The target is the head-tail adaptor protein of Aurantimonas coralicida.

Target sequence: MTIDFAGLLDAPAYEIFGVEAVLTPVGRLPLTLDVLNHIVEVEEAGDSGVVVPTVRPAVDLQLADLAPAGFGREDLVKAEVTFGGVRYRVLATAPTSNARELRLILIEDA

Starting nanobody, numbered sequentially along its chain: QVQLVESGGGLVQPGRSLRLSCAASGYTGIFARMAWYRQAPGKQRELVASIFSGGSTNYADSVKGRFTISRDNGKNTVYLQMNSLKPEDTAVYYCNVRRGAYWGQGTQVTVSS

Co-folded model of the target and the binder:
Amino acid sequence: MTIDFAGLLDAPAYEIFGVEAVLTPVGRLPLTLDVLNHIVEVEEAGDSGVVVPTVRPAVDLQLADLAPAGFGREDLVKAEVTFGGVRYRVLATAPTSNARELRLILIEDA
Amino acid sequence: QVQLVESGGGLVQPGRSLRLSCAASGYTGIFARMAWYRQAPGKQRELVASIFSGGSTNYADSVKGRFTISRDNGKNTVYLQMNSLKPEDTAVYYCNVRRGAYWGQGTQVTVSS
Repeated sequence: MTIDFAGLLDAPAYEIFGVEAVLTPVGRLPLTLDVLNHIVEVEEAGDSGVVVPTVRPAVDLQLADLAPAGFGREDLVKAEVTFGGVRYRVLATAPTSNARELRLILIEDA
Repeated sequence: QVQLVESGGGLVQPGRSLRLSCAASGYTGIFARMAWYRQAPGKQRELVASIFSGGSTNYADSVKGRFTISRDNGKNTVYLQMNSLKPEDTAVYYCNVRRGAYWGQGTQVTVSS
């Protein structure tokens, strides 16, 4: 018997703390899902080429939720994410400390 | 517009079983979270169970071990198998695919001896 840590840990966390979002990769049908909302510090090259810390919005999602929608991690860069009435674009994906999750690094879109 | 149609409710004796189903239509994408809620007279609507498209589930403590949520991702359809029903399970049961946004009309479940 294999213990289902996604069901014991992730599903309760997303049920309790999740924010409803709509993820629409370029040219794909939308996935309505729950995400965990974060603000993260990422290193980005500035105008001078010097790498500096930048604060970005981010969301975490349950990686297993992508496959039934037909999404791979590679489909998500430039995807549209909307939540809280605000439209975002995915700049990059990143791991979290939880291998069952995927982090989307966002920029607010007009 | 998304439409939700619940079915499977009824009047049953304690200890019996019912299976609820709910189909979501009018949406060509996928809802990663689908859920069942219930509301007894004079009480607030409460979460009974939820299921994510990846297969993981949540249950209210009062129904764990008796109720099982499942889904068919290809049809945007969610089910609730309710075993060992008790009078305190009497309520209108609603399915939900968007937190608080879209509700069906509900299906009545009445457990009475």

All structures and outcomes here come from computation, so better or worse binding is predicted rather than measured.

## Mutant 1: S53K, S56M, R99H

The starting design is the first baseline, meaning the best design so far. Its CDR2 residues S53 and S56 respectively hydrogen-bond to target D65 and rest against target A6. R99 in CDR3 forms salt bridges with target E15 and D34 and hydrogen-bonds to target Y14, E15 and E20.

Of baseline and mutant, the better predicted binder is the baseline, by far. The mutant has no reliable pose. Histidine is shorter than arginine and mostly uncharged, so it may fail to satisfy the acidic patch, but any of these substitutions could be responsible.

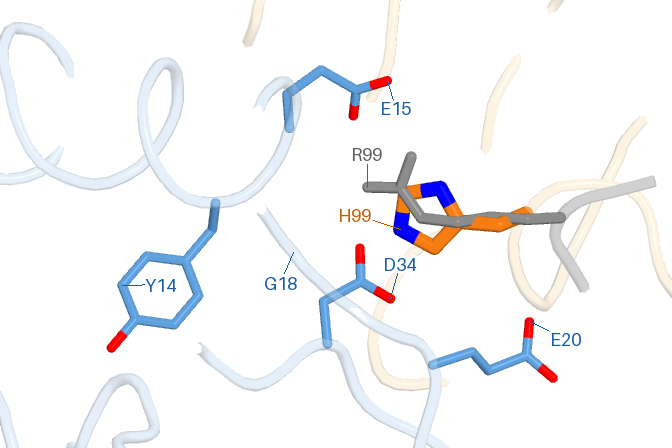
R99H overlaid on the earlier pose near target Y14, E15, E20 and D34, with the old side chain gray, the new one orange and target residues blue. Dashes in these pictures mark polar contacts in a single prediction; the discussion ignores those that don't recur across predictions.

## Mutant 2: Y27F, N58I, R98V

Y27 in CDR1 touches target P30 and hydrogen-bonds to target T32. N58 in CDR2 lies against target A11 and E15, hydrogen-bonding to the A11 backbone. R98 in CDR3 forms a salt bridge with target E20.

So, mutant versus baseline: the mutant is predicted to bind tighter, and becomes the baseline. F27 only grazes target T32, V98 touches target E20 without a salt bridge, and binder F52 loses contact with target D34. I58 covers target A11, P12 and E15. A hydrophobic side chain on this partly nonpolar helix plausibly outweighs the lost polar contacts, although its effect is not isolated.

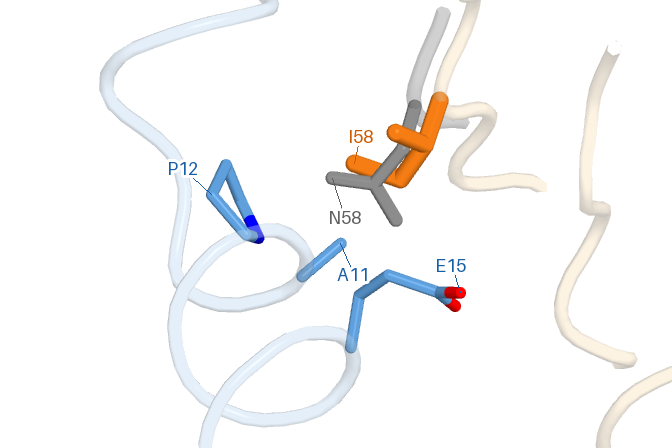
N58I beside target A11, P12 and E15.

## Mutant 3: G29L, I30V

In CDR1, G29 brushes target L29 and P30. I30 makes backbone hydrogen bonds with target P30 and T32 and nestles against target L31.

These substitutions greatly weaken predicted binding, and no dependable pose emerges. Valine may fill the space by target L31 less well, or the loop may need glycine's flexibility.

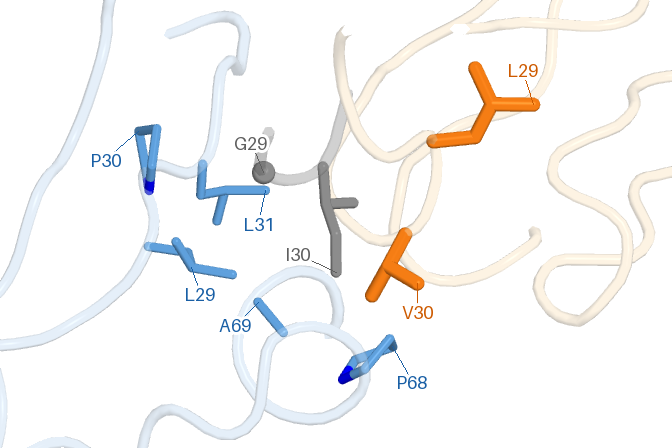
G29L and I30V overlaid on the earlier pose near target L29, P30 and L31.

## Mutant 4: F27Y, G54F

Binder F27 has only a glancing contact with target T32, while G54 in CDR2 hydrogen-bonds through its backbone to target D65.

Between the two designs, the prediction strongly favors the baseline. The mutant cannot be placed with confidence. Since the starting design accommodates Y27, suspicion falls on F54, whose ring may crowd a turn that lies close to the target.

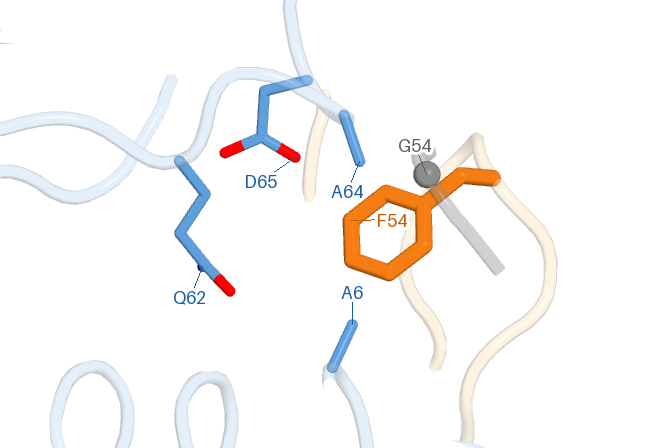
G54F near target A6, Q62, A64 and D65.

## Mutant 5: R33L

R33 in CDR1 forms a salt bridge with target E15.

Set against the baseline, R33L is expected to bind far more weakly, and its pose is uncertain. This lone substitution shows that position 33 matters. Leucine probably leaves the target's carboxylate without a partner and puts a greasy group in a charged pocket.

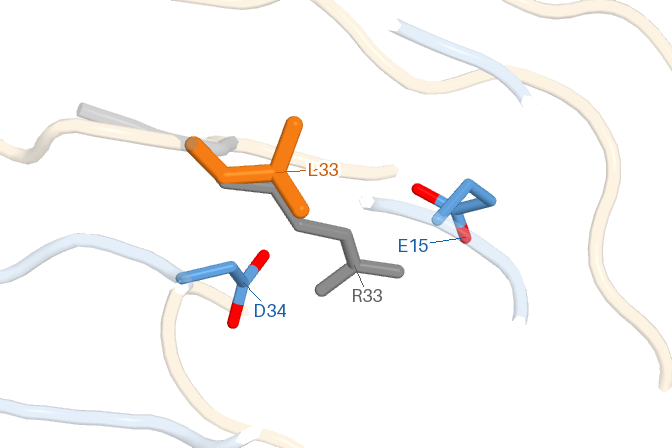
R33L overlaid on the earlier pose beside target E15 and D34.

## Mutant 6: S53H

Binder S53 hydrogen-bonds to target D65 through both backbone and side chain, and touches target P68.

S53H sharply weakens modelled binding, leaving no convincing pose. Serine's small hydroxyl can reach the aspartate while the backbone stays close. Histidine, like the lysine in mutant 1, is probably too large for that arrangement.

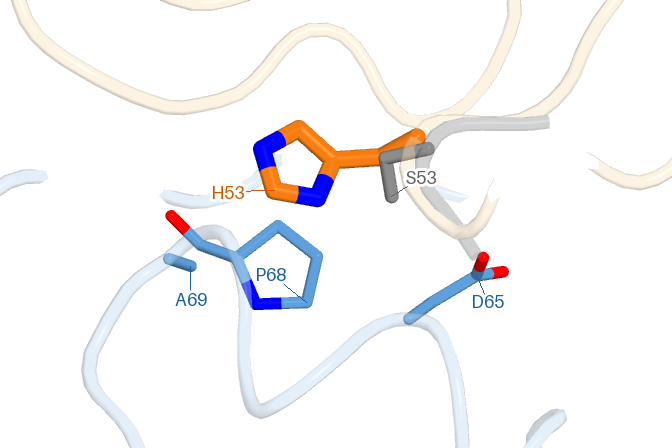
S53H overlaid on the earlier pose near target D65, P68 and A69.

## Mutant 7: T28A, F52Y

T28 in CDR1 skims target L29 and P30. F52 in CDR2 rests against target A11 and Y14.

Of the two designs, the better predicted binder is the mutant, which takes over as baseline. A28 remains peripheral. Y52 keeps the contact with target A11, gives up Y14, and hydrogen-bonds to target D34 and to both the backbone and side chain of E15. Adding a hydroxyl beside these acids is the likelier source of the gain, though T28A may contribute.

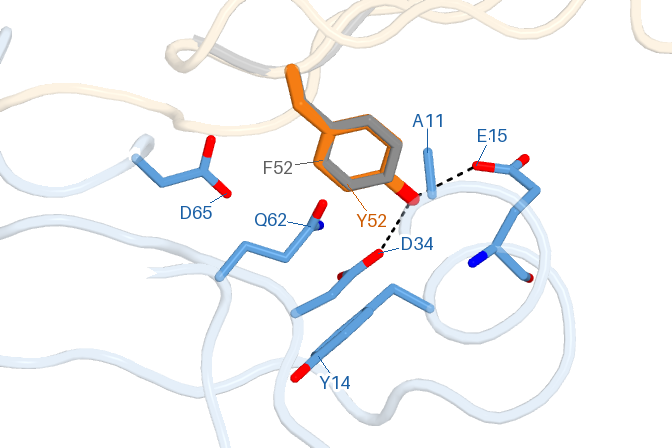
F52Y among target A11, Y14, E15 and D34.

## Mutant 8: G29Y, F31R, S50Q

In CDR1, G29 lightly touches target L29 and P30, and F31 lies against target T32. S50 in CDR2 hydrogen-bonds to target E15.

So, mutant versus baseline: the mutant is predicted to bind much more weakly. With no trustworthy pose, the cause is unclear. Tyrosine could distort CDR1, arginine removes an aromatic contact, and glutamine may be too long for serine's place.

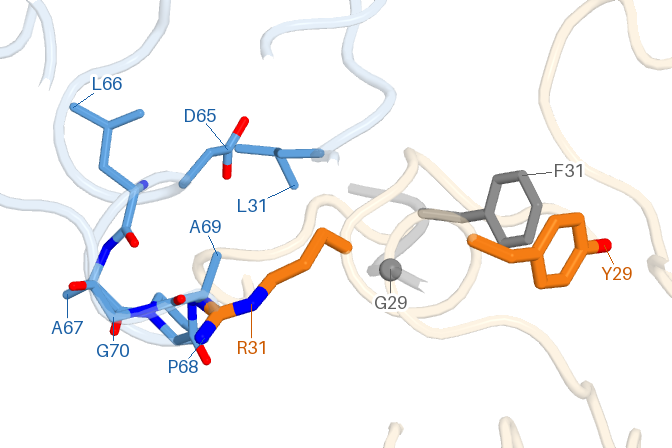
G29Y and F31R overlaid on the earlier pose near target L31, D65, P68 and A69.

## Mutant 9: G54V

Binder G54 offers a backbone hydrogen bond to target D65.

G54V greatly weakens computed binding, and the mutant finds no reliable pose. This isolates the position suspected in mutant 4. Even a modest side chain is costly, suggesting that the turn needs either glycine's backbone angles or its lack of bulk.

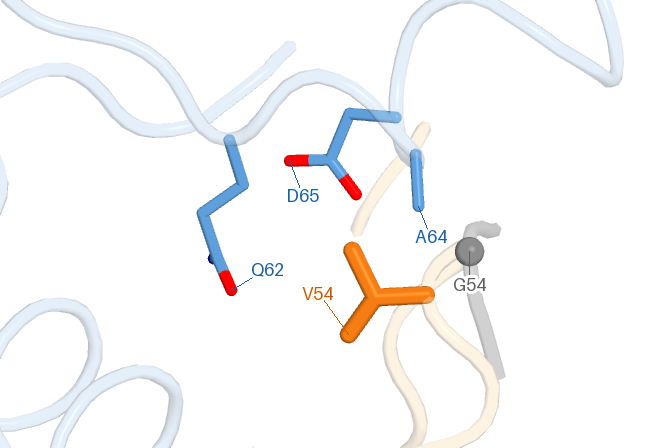
G54V near target Q62, A64 and D65.

## Mutant 10: R33H, S50T

Both old binder residues engage target E15, R33 by a salt bridge and S50 by a hydrogen bond.

Of the pair, the baseline is by far the better predicted binder. The mutant shifts on the target: H33 hydrogen-bonds to target E20 and D34, and T50 makes no lasting contact. Binder F27 and A28 gain contacts along target residues 29 to 32, but binder I30 loses its backbone bonds and its contact with target L31. Letting go of target E15 may allow CDR1 to slip out of register.

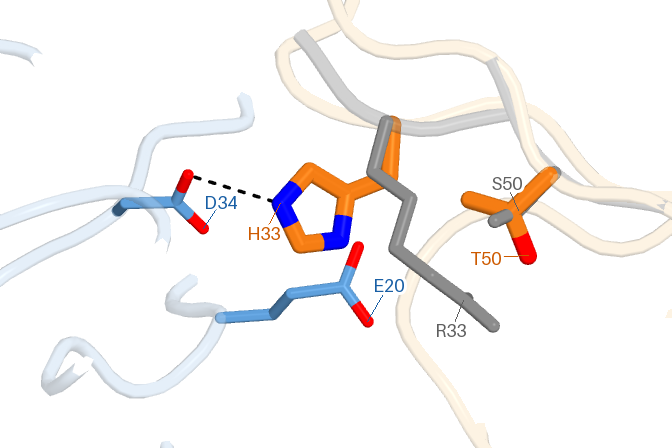
R33H and S50T near target E20 and D34, with the old binder overlaid on the new pose.

## Mutant 11: I30L

Binder I30 pairs its backbone with target P30 and T32, and its side chain meets target L31.

Compared with the baseline, I30L is predicted to bind tighter, and it is carried forward. Binder L30 preserves those contacts and also reaches target P68 and A69. Leucine branches farther from the backbone than isoleucine, which seems to suit the nonpolar space between the target's strand and helix.

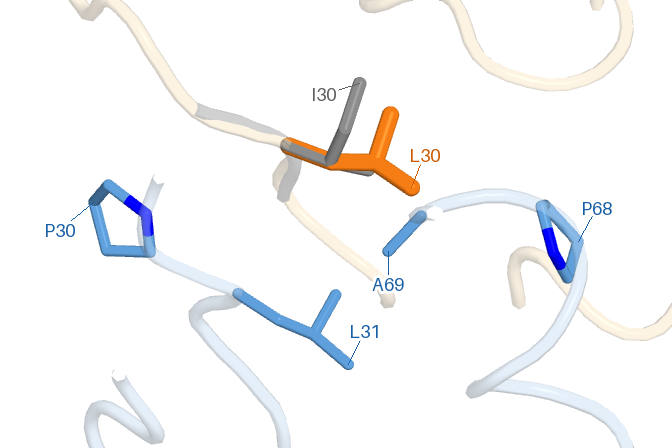
I30L among target P30, L31, P68 and A69.

## Mutant 12: F27Y, V98R

Binder F27 now leans on target P30, and binder V98 touches target E20.

These substitutions strengthen predicted binding, giving a new baseline. Y27 adds a hydrogen bond to target T32 and R98 a salt bridge to target E20, and either could explain the gain. Both restore starting residues, suggesting that N58I drove the improvement in mutant 2. A successful combination can hide unhelpful changes.

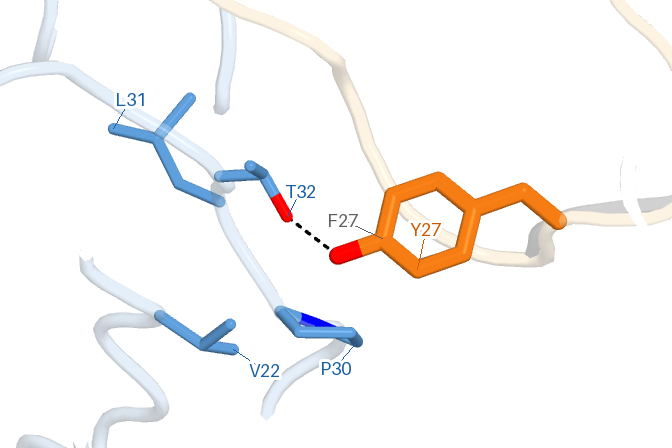
F27Y near target V22, P30, L31 and T32.

## Mutant 13: S50N, T57P

In CDR2, S50 hydrogen-bonds to target E15, while T57 has no persistent contact with the target.

Of the two, the baseline is expected to bind much better. N50 still bonds to target E15 and P57 stays clear of the target, but binder Y52 loses its bond to the E15 side chain. Asparagine may disturb this polar network, or proline may strain the binder's backbone. The small contact change does not fully explain so large a loss.

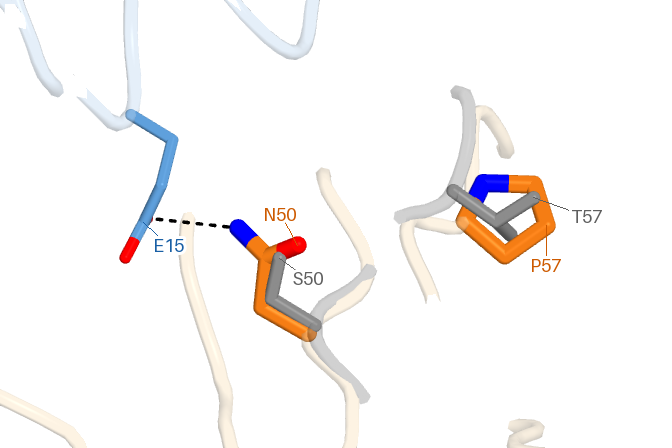
S50N and T57P with target E15.

## Mutant 14: Y27Q, R33K, S50G

Binder Y27 contacts target P30 and T32, while binder R33 and S50 both hold target E15.

So, mutant versus baseline: the mutant's modelled binding is far weaker. K33 forms salt bridges with target E15 and D34, but Q27 and G50 make no steady contacts. Binder Y52 loses its bond to the target E15 side chain, and binder S53 and G54 lose backbone bonds to target D65. Keeping the positive charge apparently cannot compensate for these losses, though lysine itself is not shown to be at fault.

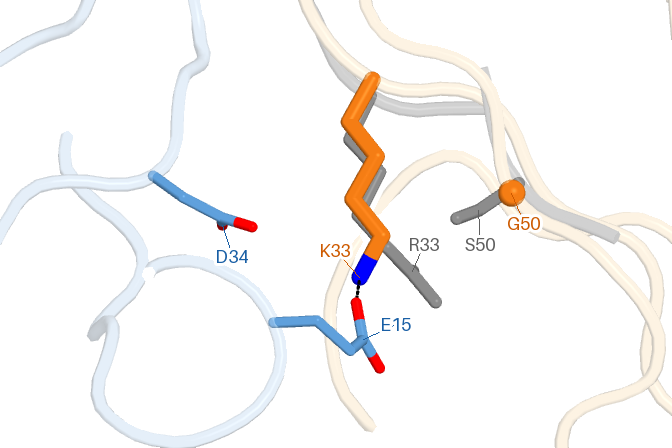
R33K and S50G beside target E15 and D34.

## Mutant 15: G29N, L30Y, I58V

Binder G29 grazes the target's L29–P30 loop. Binder L30 bonds to the target backbone and sits against target L31, P68 and A69, while binder I58 covers target A11, P12 and E15.

Together, the substitutions greatly weaken predicted binding. N29 stays marginal, V58 keeps the same partners, and Y30 retains leucine's contacts while adding target L29. However, binder Y27 lets go of target P30 and T32, and binder S53 loses its backbone bond to target D65. The larger ring or the loss of glycine may displace neighboring residues.

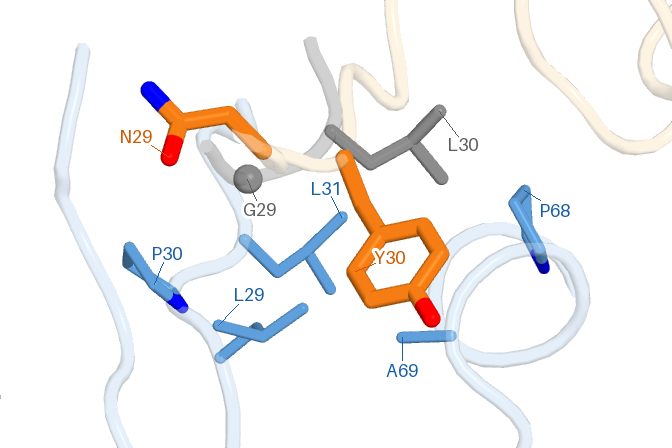
G29N and L30Y near target L29, P30, L31, P68 and A69.

## Mutant 16: G29R, G54I

Binder G29 lies at the edge of target L29 and P30, and the backbone of binder G54 bonds to target D65.

Between mutant and baseline, the prediction heavily favors the baseline. No credible pose is found. G54I could suffice to explain this, given the result with valine, so the effect of G29R remains unknown.

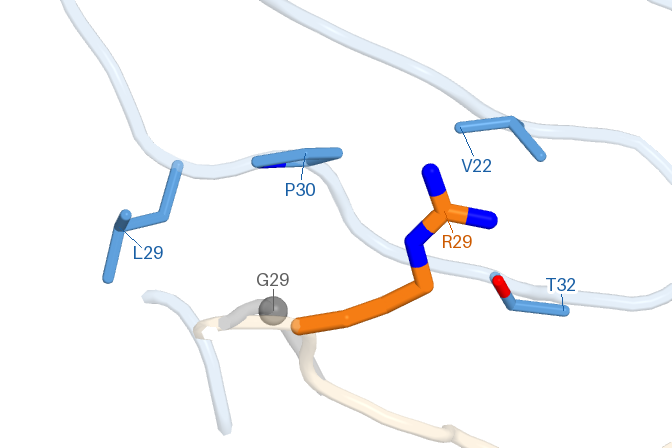
G29R near target V22, L29, P30 and T32.

## The resulting design

Mutant 12 is the best overall. It differs from the start by T28A, I30L, F52Y and N58I, has a confidently modelled interface, and is predicted to bind far better.

Final sequence: QVQLVESGGGLVQPGRSLRLSCAASGYAGLFARMAWYRQAPGKQRELVASIYSGGSTIYADSVKGRFTISRDNGKNTVYLQMNSLKPEDTAVYYCNVRRGAYWGQGTQVTVSS

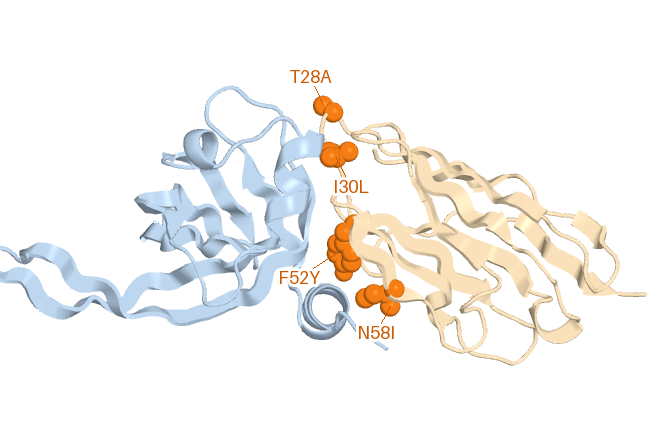
The final complex, with the target pale blue, the binder pale orange and side chains that differ from the start as orange spheres.

## What this target wants

The predictions favor positive charges and hydroxyls facing the target's acids. Binder R33, S50, Y52 and R99 surround target E15, with Y52 and R99 also engaging D34, and binder R98 pairs with target E20. At target D65, they favor a compact turn made of binder S53 and G54.

Along the target's P30–L33 stretch, the favored binder pairs its backbone through L30 and A32, with aromatic support from Y27 and F31. Aliphatic side chains suit the nonpolar patches: leucine at binder position 30 for target L31, P68 and A69, and probably isoleucine at position 58 for target A11 and P12.

The clearest things to avoid are removing the charge at binder position 33 and adding bulk at 53 or 54. Every mutant replacing binder G29 or S50 also fares much worse, but always alongside other substitutions, so keeping those residues is a more tentative preference.